The target is an SDR family oxidoreductase from Chloroflexota.

Target sequence: MGKNLHSLLNNAGIVREDTPKPIWEITDESWKTGIEVNLSTAFYCSRAVSKHMADRGNGKIINVSSGFGFRGGRDNYMYCAGKGGIVNLTRVLATSLGRYGIQTNCIVPGFIPTEVTDPNSERSKTRGRFIPIGRVGTPPEIGP

Starting minibinder: MTLEEQIRAAVRSYLGDDYTEEDFQKYLKMFKKAEKLSDENANKYTADFISLDEDGNVIVRVD

Modelled complex:
Amino acid sequence: MGKNLHSLLNNAGIVREDTPKPIWEITDESWKTGIEVNLSTAFYCSRAVSKHMADRGNGKIINVSSGFGFRGGRDNYMYCAGKGGIVNLTRVLATSLGRYGIQTNCIVPGFIPTEVTDPNSERSKTRGRFIPIGRVGTPPEIGP
Amino acid sequence: MTLEEQIRAAVRSYLGDDYTEEDFQKYLKMFKKAEKLSDENANKYTADFISLDEDGNVIVRVD
């Protein structure tokens, strides 16, 4: 019944940053806006649907992070911190809401795999590096 | 709001107003996999992280 089956896609926005700036030039307002857009909105949306999903005994929450949620990019403070927060918010939602029949997972555009640090892994036949496929507000950090 | 509209909003937010249908299909593929994993693993209390490799194949990182 219904294609969504009570799914929420938590689309945390992207604050496009101007030229990268050193940390001492990041204003409080810029920091707060970046965290609000890239992280807090996902919490607000998850909170807004969770009681209803729990009362029904089912629900699906799908967050959107980034490769920069797993690795830092030079001078990309708010985006990396926000998307890193999405990674761990996804985990805490899965752990905390699973008993209510709510499943929580995450889409990671531009994910950078960890195989680069283990040349003898099952992935040794592949280069173990990732190139972003889409355009994002910031480039992912690539390291074969 | 329909699923398609939600995904297009996500793509627009992530990639800007000039995103392509190919971009939309990539996000759709990841979303569909995440949704399917949610159905298949109803007893799971951990999150999976879903991406695409450079060839467009789904990668699932089991946390």
């Amino acid at each position: 019944m219904g294609k969504n089956l009570h799914s929420l896609l938590n689309n945390a926005g992207i604050v496009r940053e101007d030229t990268p700036k050193p940390i001492w030039e990041i204003t409080d307002e810029s920091w707060k806006t970046g965290i609000e857009v890239n992280l807090s909105t996902a919490f607000y949306c998850s909170r807004a649907v969770s009681k209803h999903m729990a009362d029904r005994g089912n629900g699906k929450i799908i967050n959107v992070s980034s490769g920069f949620g797993f690795r830092g990019g030079r001078d990309n403070y708010m985006y990396c911190a926000g998307k890193g927060g999405i990674v761990n918010l996804t985990r805490v939602l899965a752990t905390s809401l699973g008993r209510y029949g709510i499943q929580t997972n995450c889409i990671v555009p531009g994910f950078i795999p960890t195989e680069v640090t283990d040349p003898n892994s099952e992935r040794s036949k592949t280069r173990g590096r990732f190139i972003p496929i889409g355009r994002v507000g910031t480039p992912p950090e690539i390291g074969p | 709001m329909t699923l398609e509209e939600q995904i297009r909003a996500a793509v627009r937010s992530y990639l800007g107003d000039d995103y392509t249908e190919e971009d939309f299909q990539k996000y759709l593929k990841m979303f569909k996999k995440a949704e399917k994993l949610s159905d298949e693993n109803a007893n799971k209390y951990t999150a999976d992280f879903i991406s695409l490799d450079e060839d467009g194949n789904v990668i699932v990182r089991v946390d």

All structures and binding outcomes here are computed predictions, not measurements.

The first step makes L15→F, D48→K and L52→Y in the binder. L15 and L52 have no steady target contact, while D48, in the first strand, hydrogen-bonds through its backbone to target N105 and C106. Set against the starting design, which is the current lead, the variant is predicted to be a much weaker binder. It has no reliable docked position, so the contacts cannot identify a cause.

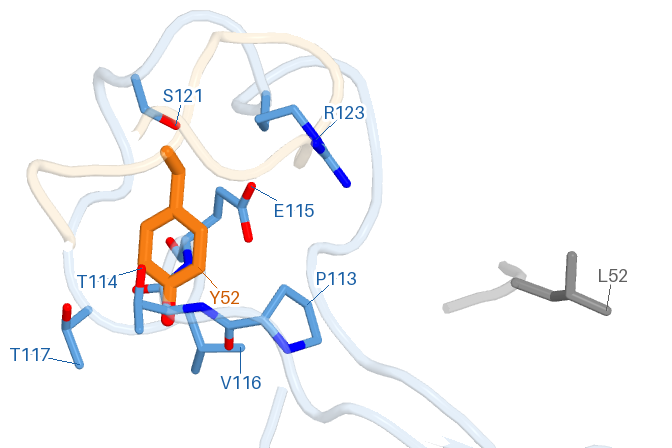
L52→Y near target P113, T114 and V116, with the old side chain gray, the new one orange and target residues blue. Here and below, any dashes link polar atoms that lie close in one sampled model; some don't hold up in repeat predictions, and the text doesn't count them.

Next come A42→Y and F49→Y. The backbone of loop residue A42 bonds to target Q103, and F49 nestles among target F70, V87, T90, R91, C106 and V108. The substitutions sharply reduce predicted affinity, and no convincing complex forms. An added hydroxyl may suit that largely nonpolar pocket poorly, though A42→Y could also be responsible.

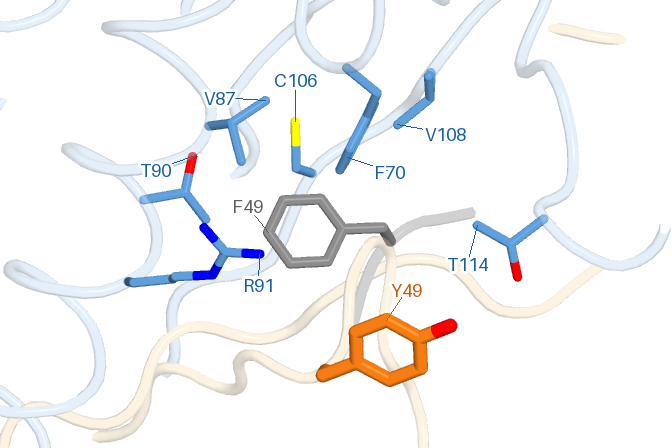
F49→Y among target F70, V87, T90, R91, C106 and V108.

The next step combines A34→V, Y45→Q and T46→I. A34, in the second helix, rests on target I62. In the loop, Y45 bonds through its backbone to target T95 and lies against G98 and R99, while T46 only grazes the target. If the binder takes on these changes, its engagement will likely be severely impaired. Its placement becomes uncertain. Valine might crowd target I62, but that substitution is not tested alone.

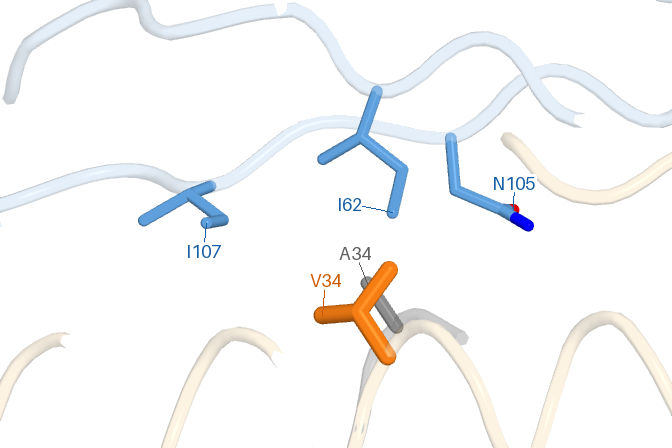
A34→V beside target I62, N105 and I107.

I7→T and F31→W alter the two helices. I7 brushes target L9, and F31 packs against target L9 and I62. The modelled interface is about as good as that of the current lead, which stays. W31 keeps L9 but loses I62, and T7 has no steady contact. The binder shifts: its Y14 trades packing on target V64 for a hydrogen bond to the P109 backbone, and its E35 gains a salt bridge to target K60. Gains and losses may cancel.

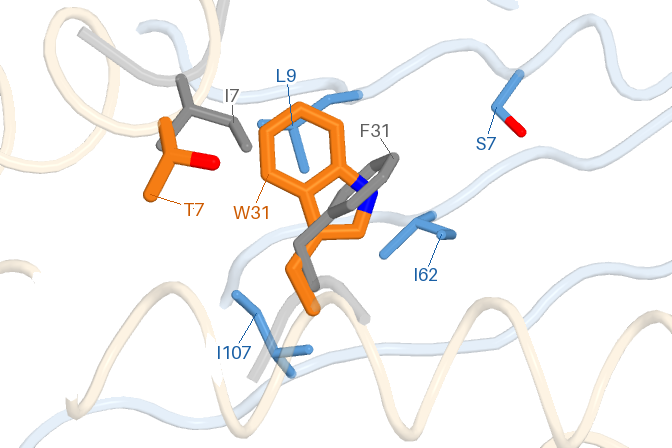
F31→W and I7→T near target S7, L9, I62 and I107.

K26→M, I50→Y and E54→V follow. K26 has no steady contact, E54 skims target I131 and I133, and I50 pairs its backbone with target C106 and V108 as in a β-sheet. The predicted interaction suffers badly. Y50 keeps the pairing and adds packing on target N105 and I107, M26 reaches target F130, and V54 grazes target V116. The binder also moves, pulling its A34 off target I62, so the new contacts may come at the expense of overall fit.

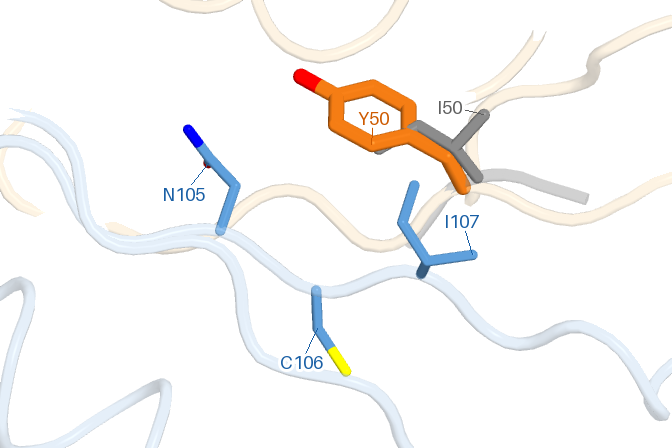
I50→Y beside target N105, C106 and I107.

Y14→I and F49→Q replace two aromatics. Y14, in the first helix, lies against target I14, V64 and P109, and F49 fills the pocket around target F70 and V87. Compared with the current lead, this variant is expected to bind far more weakly. It finds no dependable position, plausibly because both patches lose a broad ring to pack against.

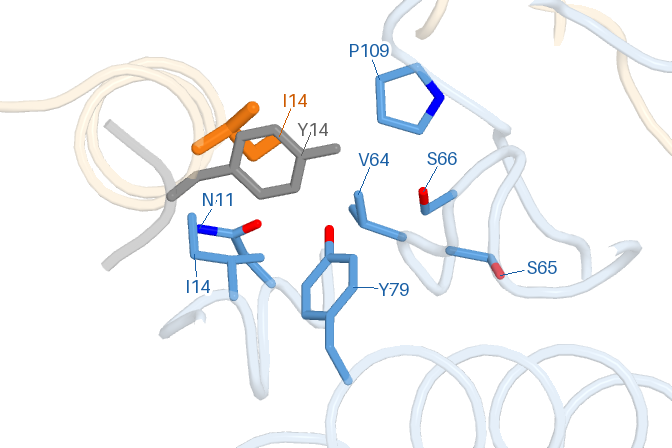
Y14→I near target I14, V64 and P109.

The next step makes L3→V, K26→E and D39→E. Of the old residues only D39 has a steady contact, a salt bridge to target K60. The substitutions greatly reduce computed affinity and leave the docking unresolved. Glutamate keeps the charge at position 39 and the other two sites lack steady contacts, so the interface offers no clear explanation.

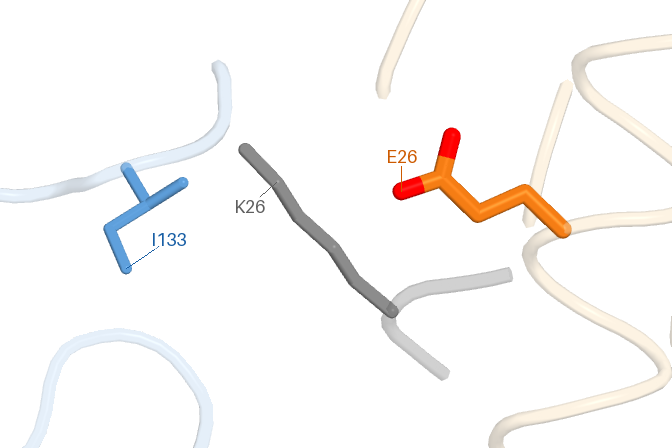
K26→E near target I133.

Y27→E, E35→I and Y45→F come next. Y27 sits on target P109, E35 hydrogen-bonds to target S7, and Y45 meets target T95, G98 and R99. With these changes, engagement will likely be much impaired. No trustworthy complex emerges. Replacing a ring on proline with a charge could be costly, though the three effects cannot be separated.

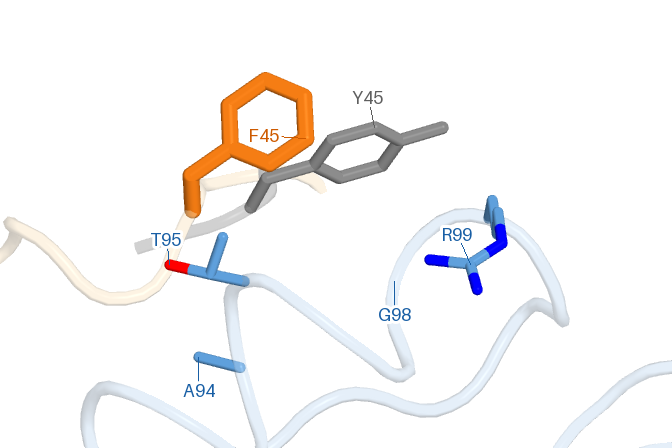
Y45→F beside target A94, T95, G98 and R99.

The following step combines Y27→V, A47→Y and D63→E. Y27 covers target P109, A47 touches target T90, and D63, in the second strand, forms a salt bridge with target R91. The predicted interface is far worse than the current lead's, with no settled binding position. Losing the ring at 27 is again a possible cause, as is crowding from the much larger residue at 47.

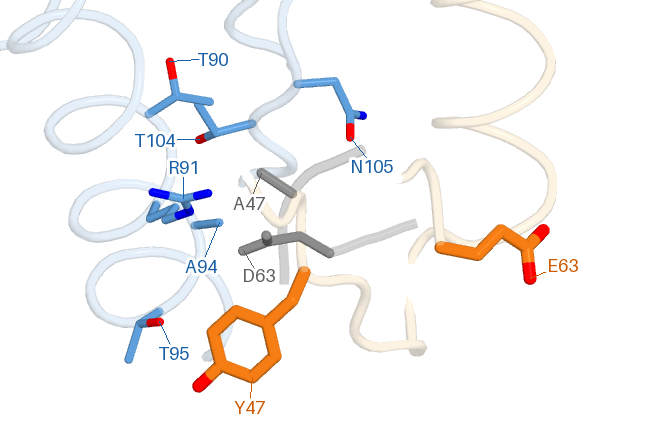
A47→Y and D63→E near target T90, R91 and A94.

N43→G, Y45→D and D48→F rework the loop and the adjoining strand. N43 has no steady contact, Y45 lies along target T95, G98 and R99, and D48 holds target N105 and C106 through its backbone. The predicted interaction benefits, and this variant becomes the current lead. F48 keeps the backbone bonds and adds packing on N105. D45 retains only packing on T95, G43 brushes target G98 and Q103, and binder A42 loses its bond to Q103 as the binder shifts. A ring covering the target strand and a more flexible loop could both help, but neither is isolated.

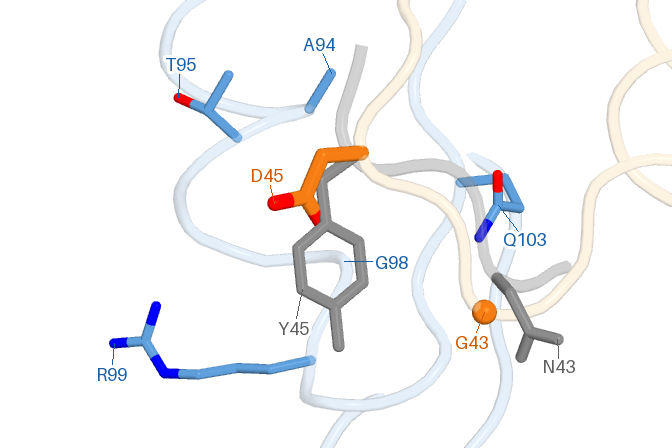
Y45→D and N43→G near target T95, G98, R99 and Q103.

On this new background come G43→V and F49→Q. G43 lightly touches target G98 and Q103, and F49 occupies its pocket. Set against the current lead, the variant is a much weaker binder in the prediction. The binder moves, its A47 meets target R91, and V43 has no steady contact. Q49 keeps only target F70 and C106, suggesting that a slimmer, polar side chain fills the pocket poorly, although losing glycine may also matter.

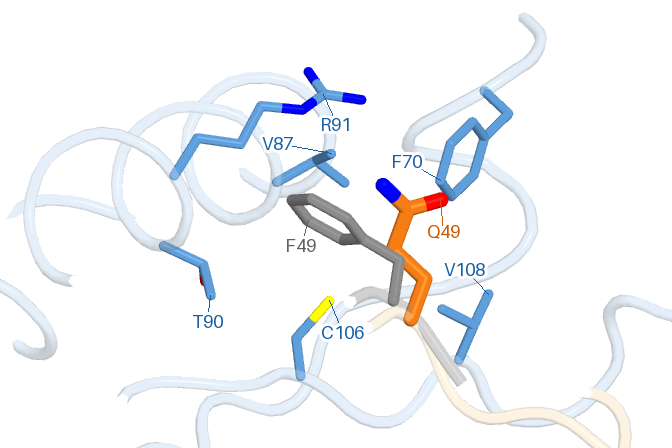
F49→Q among target F70, V87, T90, R91, C106 and V108.

The next step makes E35→M and D45→N. E35 hydrogen-bonds to target S7, and D45 rests on target T95. The substitutions are roughly neutral for predicted affinity and are not kept. M35 packs against target S7, K60 and I62, perhaps compensating for the lost bond. N45 still touches T95, so that contact does not seem to require a charge.

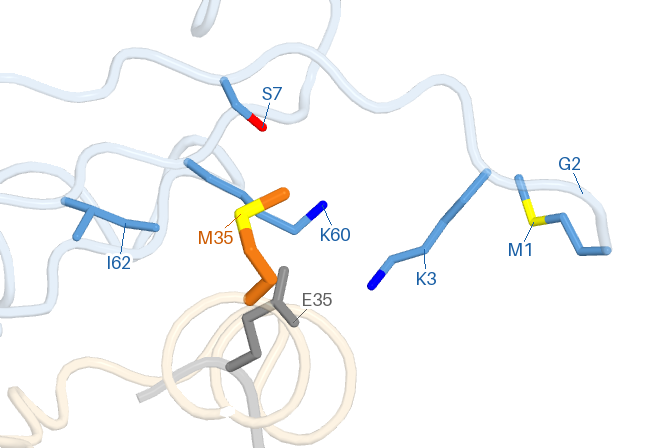
E35→M near target S7, K60 and I62.

Y14→W and I50→M follow. In the current lead, Y14 packs on target I14, V64 and P109 and hydrogen-bonds to K83 and the backbone of V64 and S65. I50 pairs with target C106 and V108. If the binder takes on both, engagement will likely be heavily impaired. W14 loses those hydrogen bonds and target I14, gaining a bond and packing with target N11. M50 keeps the pairing and touches target N105 and I107. The binder shifts, parting its M30 from target P109 and its F49 from target F70. The missing hydroxyl or either new shape could be responsible.

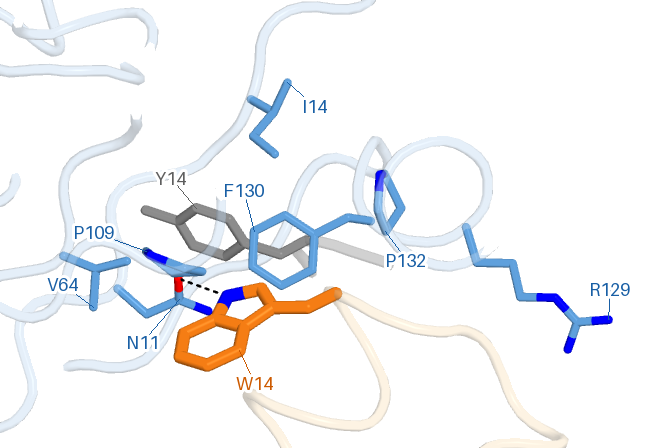
Y14→W near target N11, I14, V64 and P109.

I7→M and L15→Y both fall in the first helix, where I7 grazes target L9 and L15 has no steady contact. The computed interface is about equal to that of the current lead, which is retained. M7 still only skims L9, Y15 brushes target P109 and G110, and binder Y27 gains target I107. Both substituted sites appear too peripheral to add much.

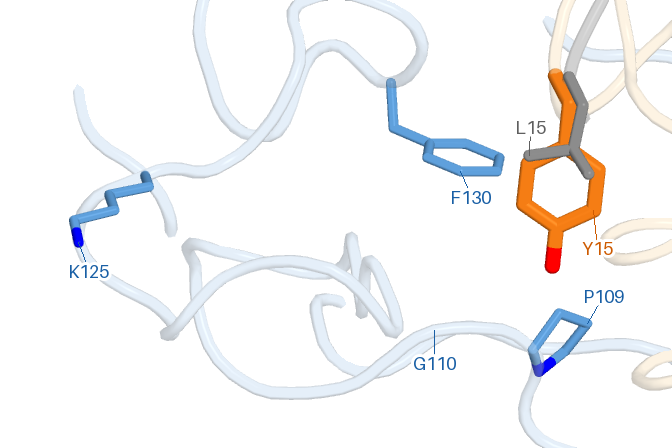
L15→Y near target P109, G110, K125 and F130.

The next step pairs D45→G with A47→F. D45 rests on target T95, while A47 now makes only glancing contacts around target T90, R91 and A94. The predicted interaction suffers, and the lead is unchanged. F47 packs on R91 and A94, G45 is left with faint contacts, and the binder shifts. As with tyrosine, a ring at 47 may be too bulky, though the lost side chain at 45 could contribute.

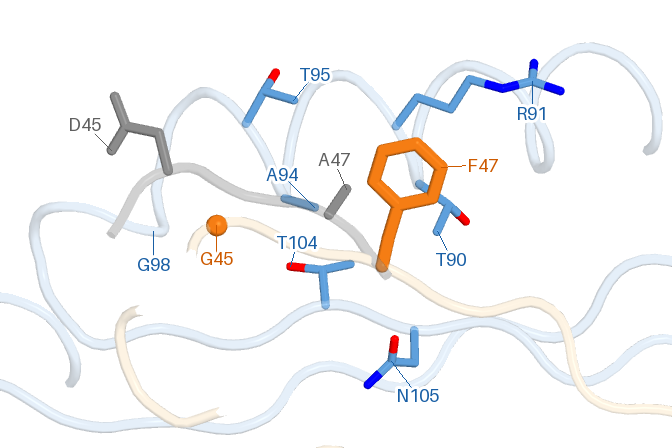
A47→F and D45→G near target T90, R91, A94 and T95.

E35→K and I50→L come next. E35 bonds to target S7, and I50 pairs with target C106 and V108. The variant is predicted to bind far more weakly than the current lead. L50 keeps the pairing, but K35 loses the hydrogen bond and only grazes its neighbors. Binder F31 gains target I107, while binder Y14 and M30 lose target I14 and P109, respectively. Lysine may be repelled by target K60. Leucine, like tyrosine and methionine, also lacks the β-branching that suits isoleucine to a strand.

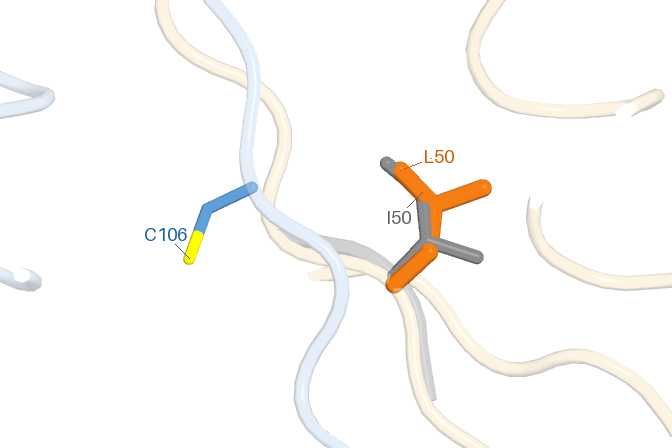
I50→L beside target C106.

A10→V and D45→E each enlarge a side chain. A10, in the first helix, touches target N11, and D45 touches target T95. The substitutions enhance predicted affinity, and the variant becomes the current lead. With a shift of the binder, V10 packs on target L9, N11 and V64, and E45 reaches target G98 as well as T95. Valine probably fills spare nonpolar space and glutamate extends the loop's contact, but their shares are unknown.

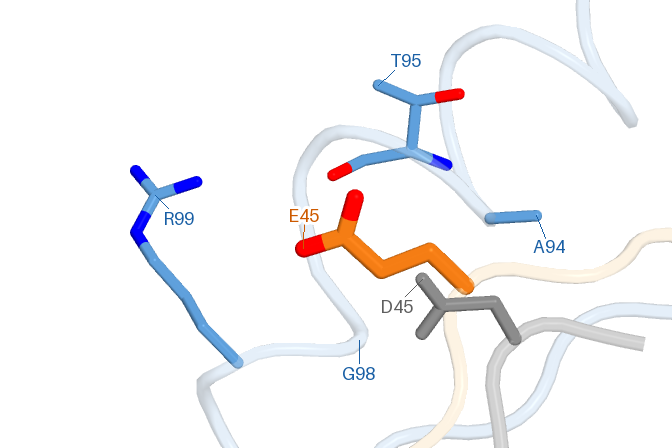
D45→E beside target A94, T95, G98 and R99.

This lead is the best design overall, with a confidently modelled interface and far better predicted binding than the start. It carries A10→V, N43→G, Y45→E and D48→F.

Final sequence: MTLEEQIRAVVRSYLGDDYTEEDFQKYLKMFKKAEKLSDENAGKETAFFISLDEDGNVIVRVD

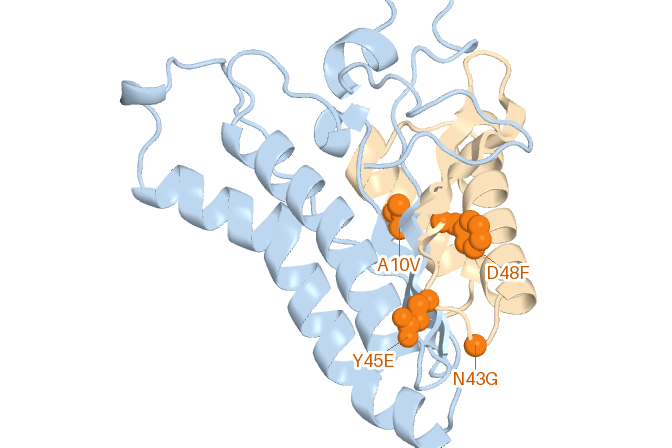
The final complex, with the target pale blue, the binder pale orange and side chains that differ from the start as orange spheres.

The predictions favor a binder whose strand at 48–50 pairs with target C106 and V108. Along it, they favor phenylalanine at 48 over target N105, phenylalanine at 49 in the pocket around target F70 and V87, and β-branched isoleucine at 50. On the binder's helices, they favor tyrosine at 14 for both packing and hydrogen bonds, and nonpolar surfaces from V10, Y27, M30, F31 and A34 against target L9, I62, V64, I107 and P109. Binder D39 and D63 supply salt bridges to target K60 and R91, and the preferred loop has glycine at 43 and glutamate at 45.

The changes to avoid are those seen only in variants predicted to bind worse: replacing Y14, Y27, F49 or I50, putting a ring at 47, or placing lysine at 35 or 48. Every step changes several residues, so these preferences are inferences from combinations.